# Gripping an exposed loop on YfnB

How do you hold on to a protein surface where greasy side chains alternate with polar groups that are already well served by water? Covering the hydrophobic parts pays, but every polar group buried along the way needs a new partner. That is the problem posed by our site on the putative HAD-hydrolase YfnB from Spirochaetia.

The target sequence, possibly one domain of the protein, is: MYRYLFFDADGTLFDFEQAEHQAFHLMAQQMGIAAEEEHFLQYKACNASCWKEFERGTLTLDSLKTKRFERFSAETNLPLDPVFASQSYQHHLAAQGILFDHSLPVLSTLVSRGYTLFIATNGIADVQWGRLKKSGITHFFQDIFISEELGCQKPDTRYFTAMLERSQLKEKKQHCLMIGDSPASDIQGAVDSGIDSLWYNPHNQALPSPLKATYTVHRLEEILNLLTKPV

We start from this 86-residue minibinder: PSREERRELRAELRRAIRELFAVAIERAERAGRDLTPEDKAVLKVWFAIMREYLLLEEYMELYNFIMRGWRRVQRALKRKRAAEAS

Every structure and outcome here is a model's prediction, untested by experiment.

The site centres on a target loop running from Asn77 to Asp81, followed by helical Pro82, Val83 and Phe84, with the stretch from Gln30 to Ile33 alongside. The binder faces it with its second and third helices and a loop. A script chooses the replacements, and each mutant is built on the best design so far, which we call the working design.

## The rim and the hydrophobic patch

We begin on the third helix with Arg71Lys. Next to the working design, this mutant is predicted to bind about equally well. The arginine donates a hydrogen bond to the backbone of target Gly32, whereas the shorter lysine only grazes that residue. The bond apparently adds little, and with nothing gained we keep arginine.

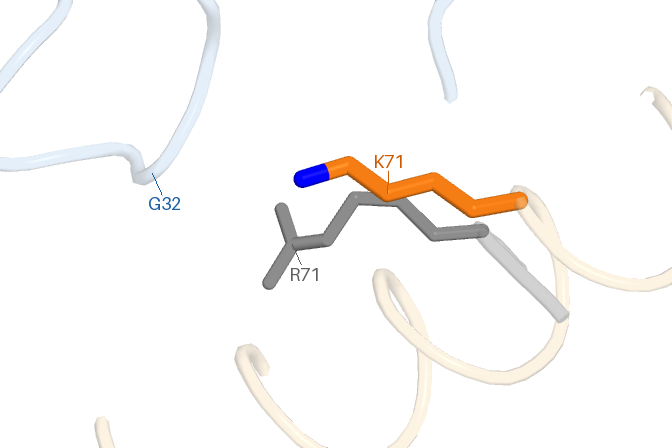
Arg71Lys beside target Gly32, with the old side chain in gray, the new one in orange and the target in blue. Here and below, any dashes link polar atoms that lie close in one sampled model; a bond that most other predictions lack is treated as absent in the text.

Introduced together, Asp34Glu and Leu43Tyr are a large setback for predicted binding. Asp34, in the binder's loop, hydrogen bonds to target Asn77, and Leu43, on the second helix, just brushes target Pro79. The mutant has no reliable placement on the target. Both side chains grow, so crowding is plausible, but we cannot say which is responsible.

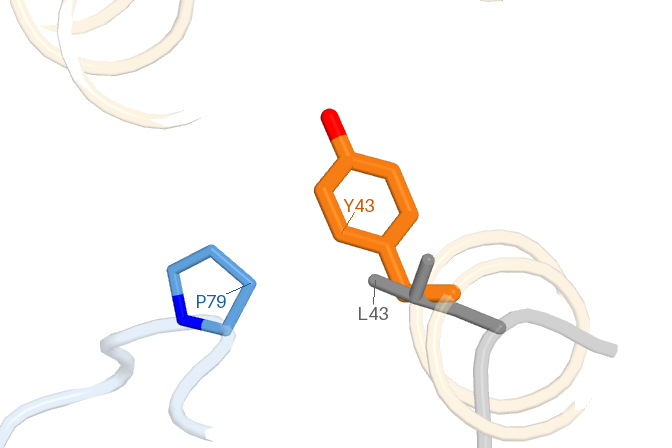
Leu43Tyr near target Pro79.

Now we examine Tyr63Phe, on the third helix. Predicted binding is greatly diminished. The tyrosine lies against target Met31 and hydrogen bonds to its backbone. Phenylalanine keeps the ring and loses only the hydroxyl, yet the model can no longer settle on a pose. That suggests the hydrogen bond helps fix the binder in position.

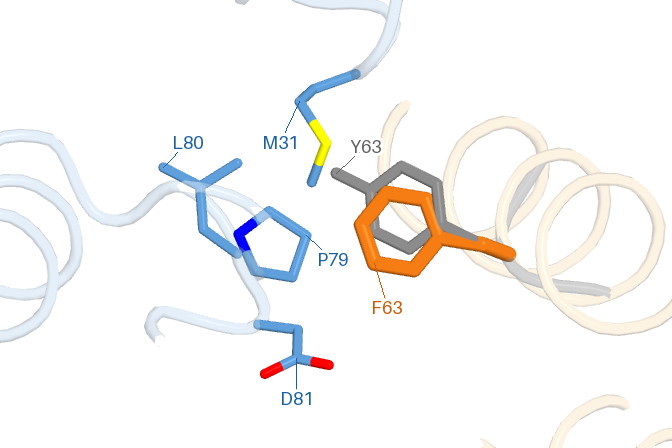
Tyr63Phe, overlaid on the working design's pose, with target Met31, Pro79, Leu80 and Asp81.

Compared with the working design, the Leu77Ala mutant is expected to bind far worse. The binder's Leu77, on the third helix, makes no lasting contact with the target, so contacts do not explain why the pose becomes uncertain. Perhaps the leucine supports the binder's own fold.

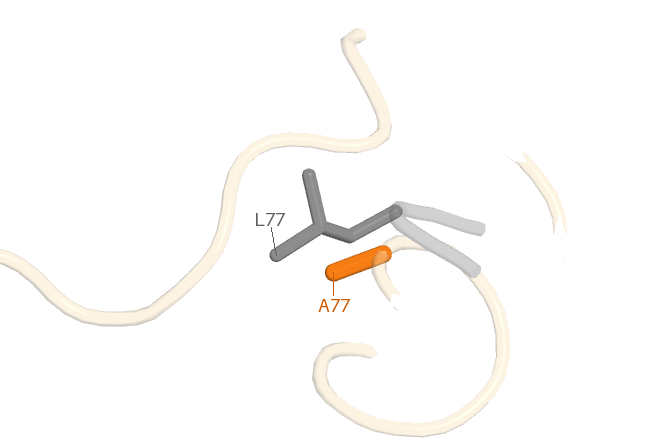
Leu77Ala in the binder, with no target residue near enough to draw.

Making Phe47Val and Leu56Met together sets predicted binding back severely. From the second helix, Phe47 covers target Pro79, Leu80 and Asp81, while Leu56, on the third, rests on target Phe84. No dependable complex emerges. A valine would struggle to cover what a ring does, though the more flexible methionine may share the blame.

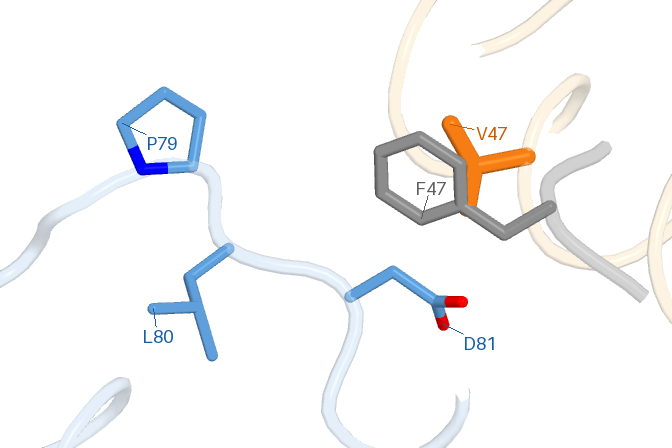
Phe47Val facing target Pro79, Leu80 and Asp81.

## Around the target's Asn77 and Met31

Here is Lys40Arg, on the second helix. Predicted binding is greatly enhanced. Lysine hydrogen bonds to target Asn77; arginine keeps that bond and also lies against target Ala74. Elsewhere, the binder's Leu35 gains a backbone hydrogen bond to Asn77 and contact with Pro79, and its Lys44 forms a salt bridge with target Glu70.

Arginine's broad, flat guanidinium group can donate hydrogen bonds and cover surface at once, which plausibly seats this whole edge more snugly. This mutant becomes the working design.

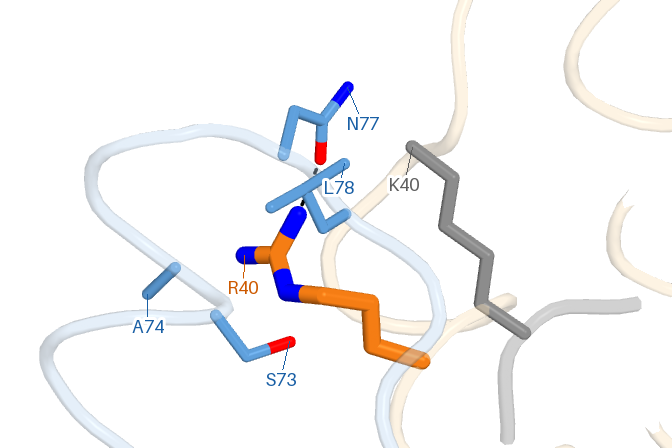
Lys40Arg among target Ser73, Ala74, Asn77 and Leu78.

Next to that new working design, the mutant carrying Leu35Tyr and Tyr63Trp is predicted to bind worse. Tryptophan, also a hydrogen-bond donor, keeps the bond to the backbone of target Met31 and extends its packing to Pro79 and Leu80. But Tyr35 retains only Pro79, giving up Asn77, and the binder's Arg51 stops packing against target Asp81. The extra aromatic surface brings no net benefit in this pairing.

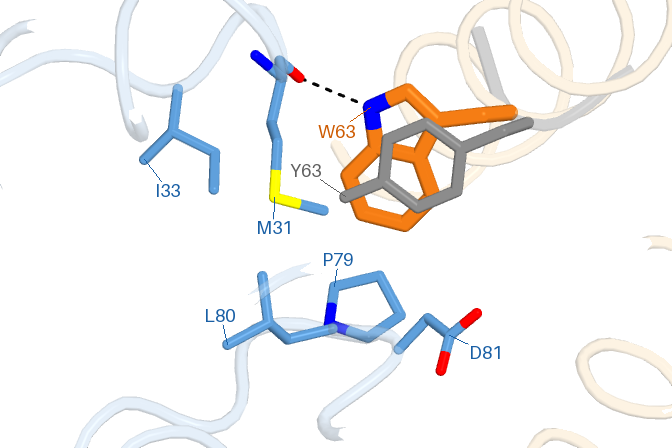
Tyr63Trp with target Met31, Ile33, Pro79, Leu80 and Asp81.

On the third helix, Tyr59Asn with Met67Ile is a major setback for modelled binding. Tyr59 hydrogen bonds to target Asp81 and packs against both it and Phe84, while Met67 lies on Pro79. The mutant finds no convincing pose. Asparagine can donate a hydrogen bond but lacks tyrosine's reach, and isoleucine is shorter and stiffer than methionine. Either could matter.

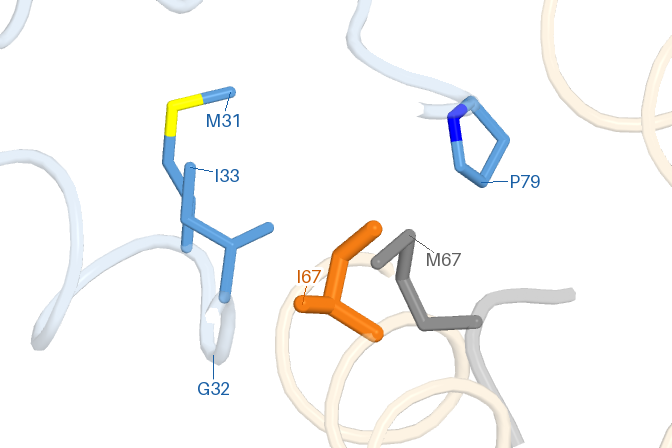
Met67Ile near target Met31, Gly32, Ile33 and Pro79.

Now consider Leu35Ile with Tyr59Thr. Predicted binding falls sharply. Leu35 holds the binder's loop against target Asn77 and Pro79, Tyr59 spans Asp81 and Phe84, and with both replaced the placement is uncertain. Threonine offers a hydroxyl, but presumably too close to the helix to stand in for tyrosine's. Isoleucine's part is not separated here.

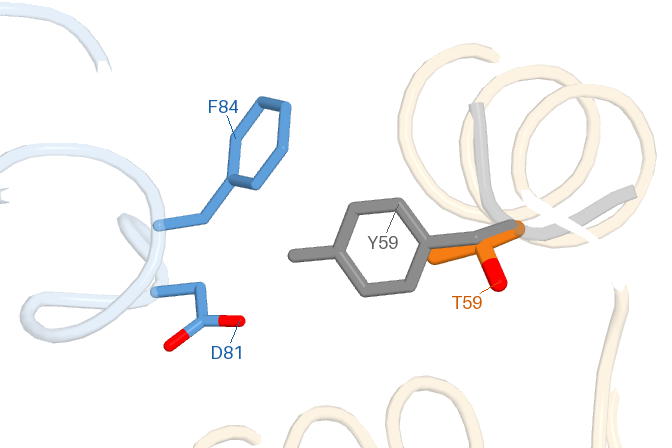
Tyr59Thr, overlaid on the working design's pose, opposite target Asp81 and Phe84.

Against the working design, Leu35Tyr alone is expected to bind worse. Like leucine, the tyrosine touches target Asn77 and Pro79 and keeps the backbone hydrogen bond to Asn77, so the contacts leave the loss unexplained. Still, this replacement suffices for a setback, which means we cannot blame the earlier pair's result on Trp63.

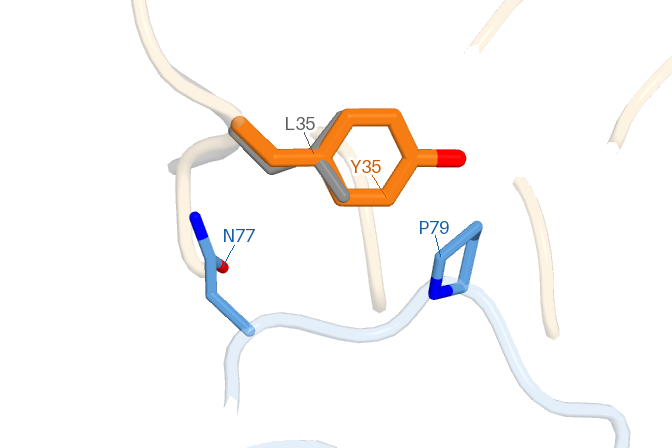
Leu35Tyr beside target Asn77 and Pro79.

## The acidic Asp81 and the flanks of the site

Introduced into this binder, Tyr63Glu is a large setback for predicted binding. Glutamate still touches target Met31 but loses the backbone hydrogen bond. The binder's Ile66 and Met67 pick up Pro79 and Leu80 respectively, while Arg40 leaves Ala74 and Lys44 loses its salt bridge to Glu70. Neither charged glutamate nor phenylalanine can donate a hydrogen bond, so both results point to a need for a donor here.

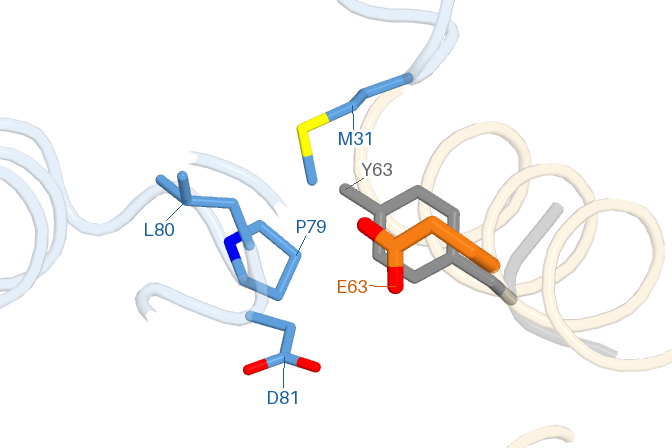
Tyr63Glu with target Met31, Pro79, Leu80 and Asp81.

We turn to Leu56Met with Tyr59Glu. Modelled binding is greatly diminished. Both original residues pack on target Phe84, and the mutant cannot be placed reliably. Glutamate would bring a negative charge toward target Asp81, where tyrosine donates a hydrogen bond. Repulsion is a reasonable guess, although Met56 has now appeared in two poorly scoring pairs.

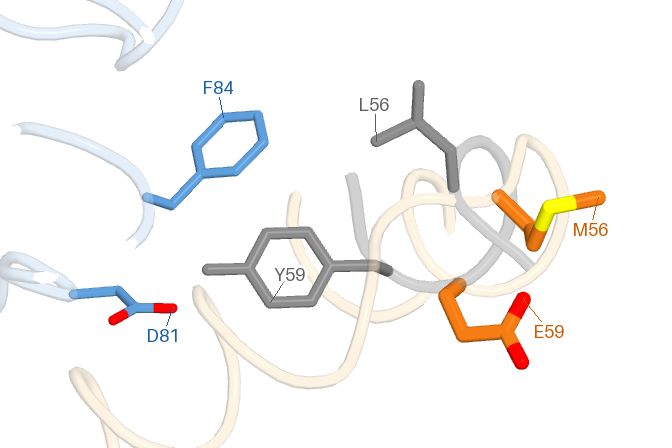
Leu56Met and Tyr59Glu, overlaid on the working design's pose, near target Asp81 and Phe84.

Relative to the working design, the Pro37Glu mutant is predicted to bind worse. Neither residue at this second-helix position steadily touches the target. Yet the binder's Leu35 loses its backbone bond to Asn77 and its packing on Pro79, and Arg40 leaves Ala74 while gaining a bond to the Asn77 backbone. Proline's rigid ring may help hold the neighbouring binder loop in shape.

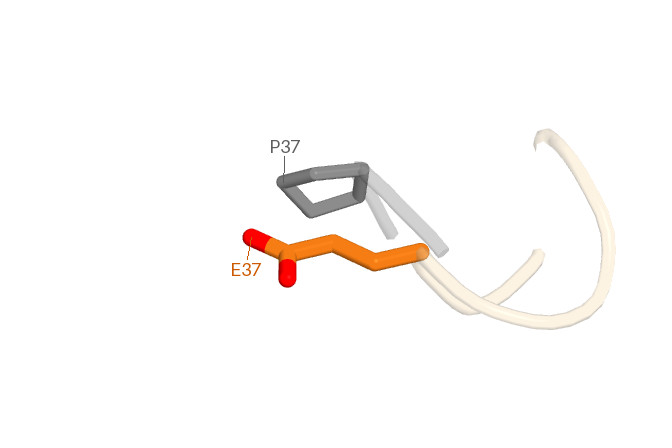
Pro37Glu in the binder, with no target residue close enough to show.

Together, Leu35Ala and Arg51Glu are a severe setback for computed binding. Arg51, on the second helix, forms a salt bridge with target Asp81 and packs against it and Val83. Glutamate reverses that charge, while alanine removes most of the side chain that meets Asn77 and Pro79. No trustworthy pose remains, and either change could account for it.

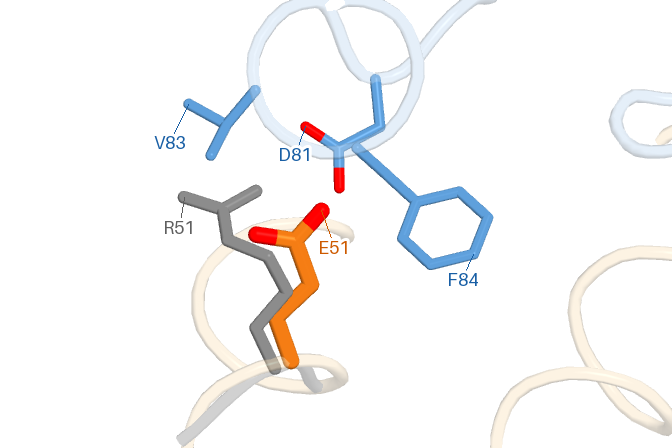
Arg51Glu, overlaid on the working design's pose, facing target Asp81, Val83 and Phe84.

Here we pair Leu35Ile with Leu56Arg. Predicted binding drops steeply. Isoleucine preserves leucine's contacts with target Asn77 and Pro79, but Arg56 abandons Phe84 and only skims Gln30. The binder's Leu43 and Phe47 come off Pro79, and Arg51 stops packing on Asp81.

New polar links appear, from binder Gln74 to the Asn77 backbone and from binder Lys78 to target Glu36, but they do not compensate. The contacts make Arg56 the likelier cause, without isolating it.

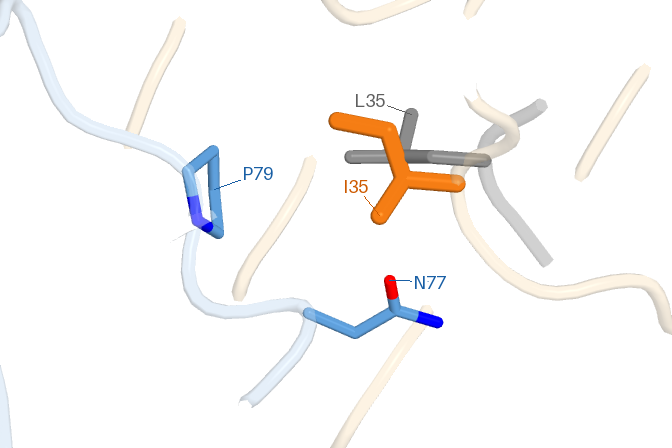
Leu35Ile against target Asn77 and Pro79.

## Either side of the target's Pro79

Next to the working design, the mutant with Asp34His and Met67Ile is expected to bind far worse. Histidine keeps the hydrogen bond to target Asn77 and adds packing there, while Ile67 touches Gly32 instead of Pro79. Meanwhile the binder loses Leu35's backbone bond to Asn77, Arg40's contact with Ala74 and Tyr63's bond to Met31. The interface seems to loosen on both sides, though we cannot divide the responsibility.

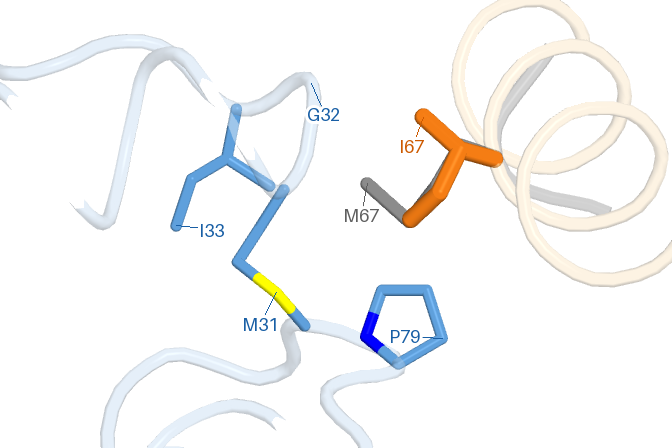
Met67Ile among target Met31, Gly32, Ile33 and Pro79.

Introduced together on the second helix, Lys44Arg and Phe47Tyr are an improvement for predicted binding. Position 44 trades its salt bridge with target Glu70 for packing on Pro82. Tyr47 still covers Leu80 and Asp81, and exchanges packing on Pro79 for a hydrogen bond to that residue's backbone. A hydroxyl is a natural partner for an exposed carbonyl, but the credit belongs to the pair, and we carry both forward.

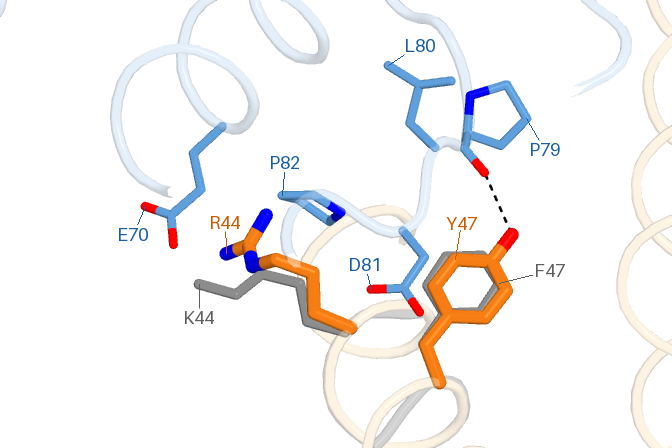
Lys44Arg and Phe47Tyr with target Glu70, Pro79, Leu80, Asp81 and Pro82.

## What this surface asks of a binder

The best design overall carries Lys40Arg, Lys44Arg and Phe47Tyr. It is predicted to bind far better than the start, with a confidently modelled interface.

Its sequence is: PSREERRELRAELRRAIRELFAVAIERAERAGRDLTPEDRAVLRVWYAIMREYLLLEEYMELYNFIMRGWRRVQRALKRKRAAEAS

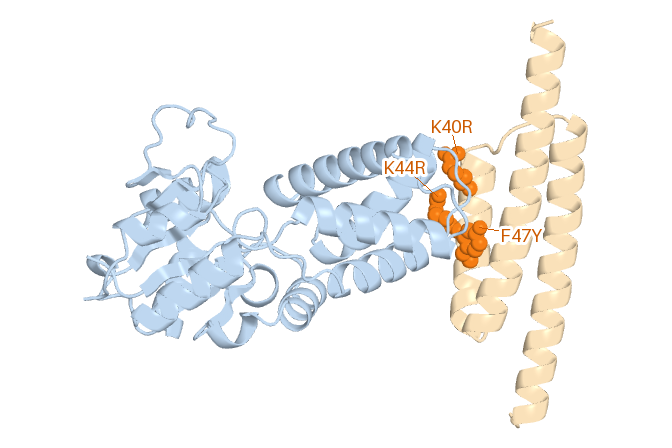
The final complex, with the target in pale blue, the binder in pale orange and the side chains that differ from the start as orange spheres.

The predictions favor side chains that cover surface and donate a hydrogen bond at once. Binder Arg40 does this at target Ala74 and Asn77, Tyr47 along Pro79 to Asp81, Tyr59 at Asp81 and Phe84, and Tyr63 at Met31. The evidence is cleanest for positions 40 and 63, which were changed singly.

Around these, the favored design keeps hydrophobic cover: binder Leu35, Leu43, Met67 and Trp70 on target Pro79, and Leu56 and Met60 on Phe84. Arg51 answers the charge of Asp81, Arg44 lies on Pro82, and Asp34 bonds to Asn77. At the rim, position 71 accepts arginine or lysine.

The predictions argue against losing the donor at 63, putting tyrosine at 35, or swapping Pro37 for glutamate or Leu77 for alanine, even though neither of those binder residues steadily touches the target. Less certainly, because the evidence comes from pairs, they discourage acids facing Asp81, small side chains at 47 or 59, isoleucine at 67, and a charge in place of the leucine that covers Phe84.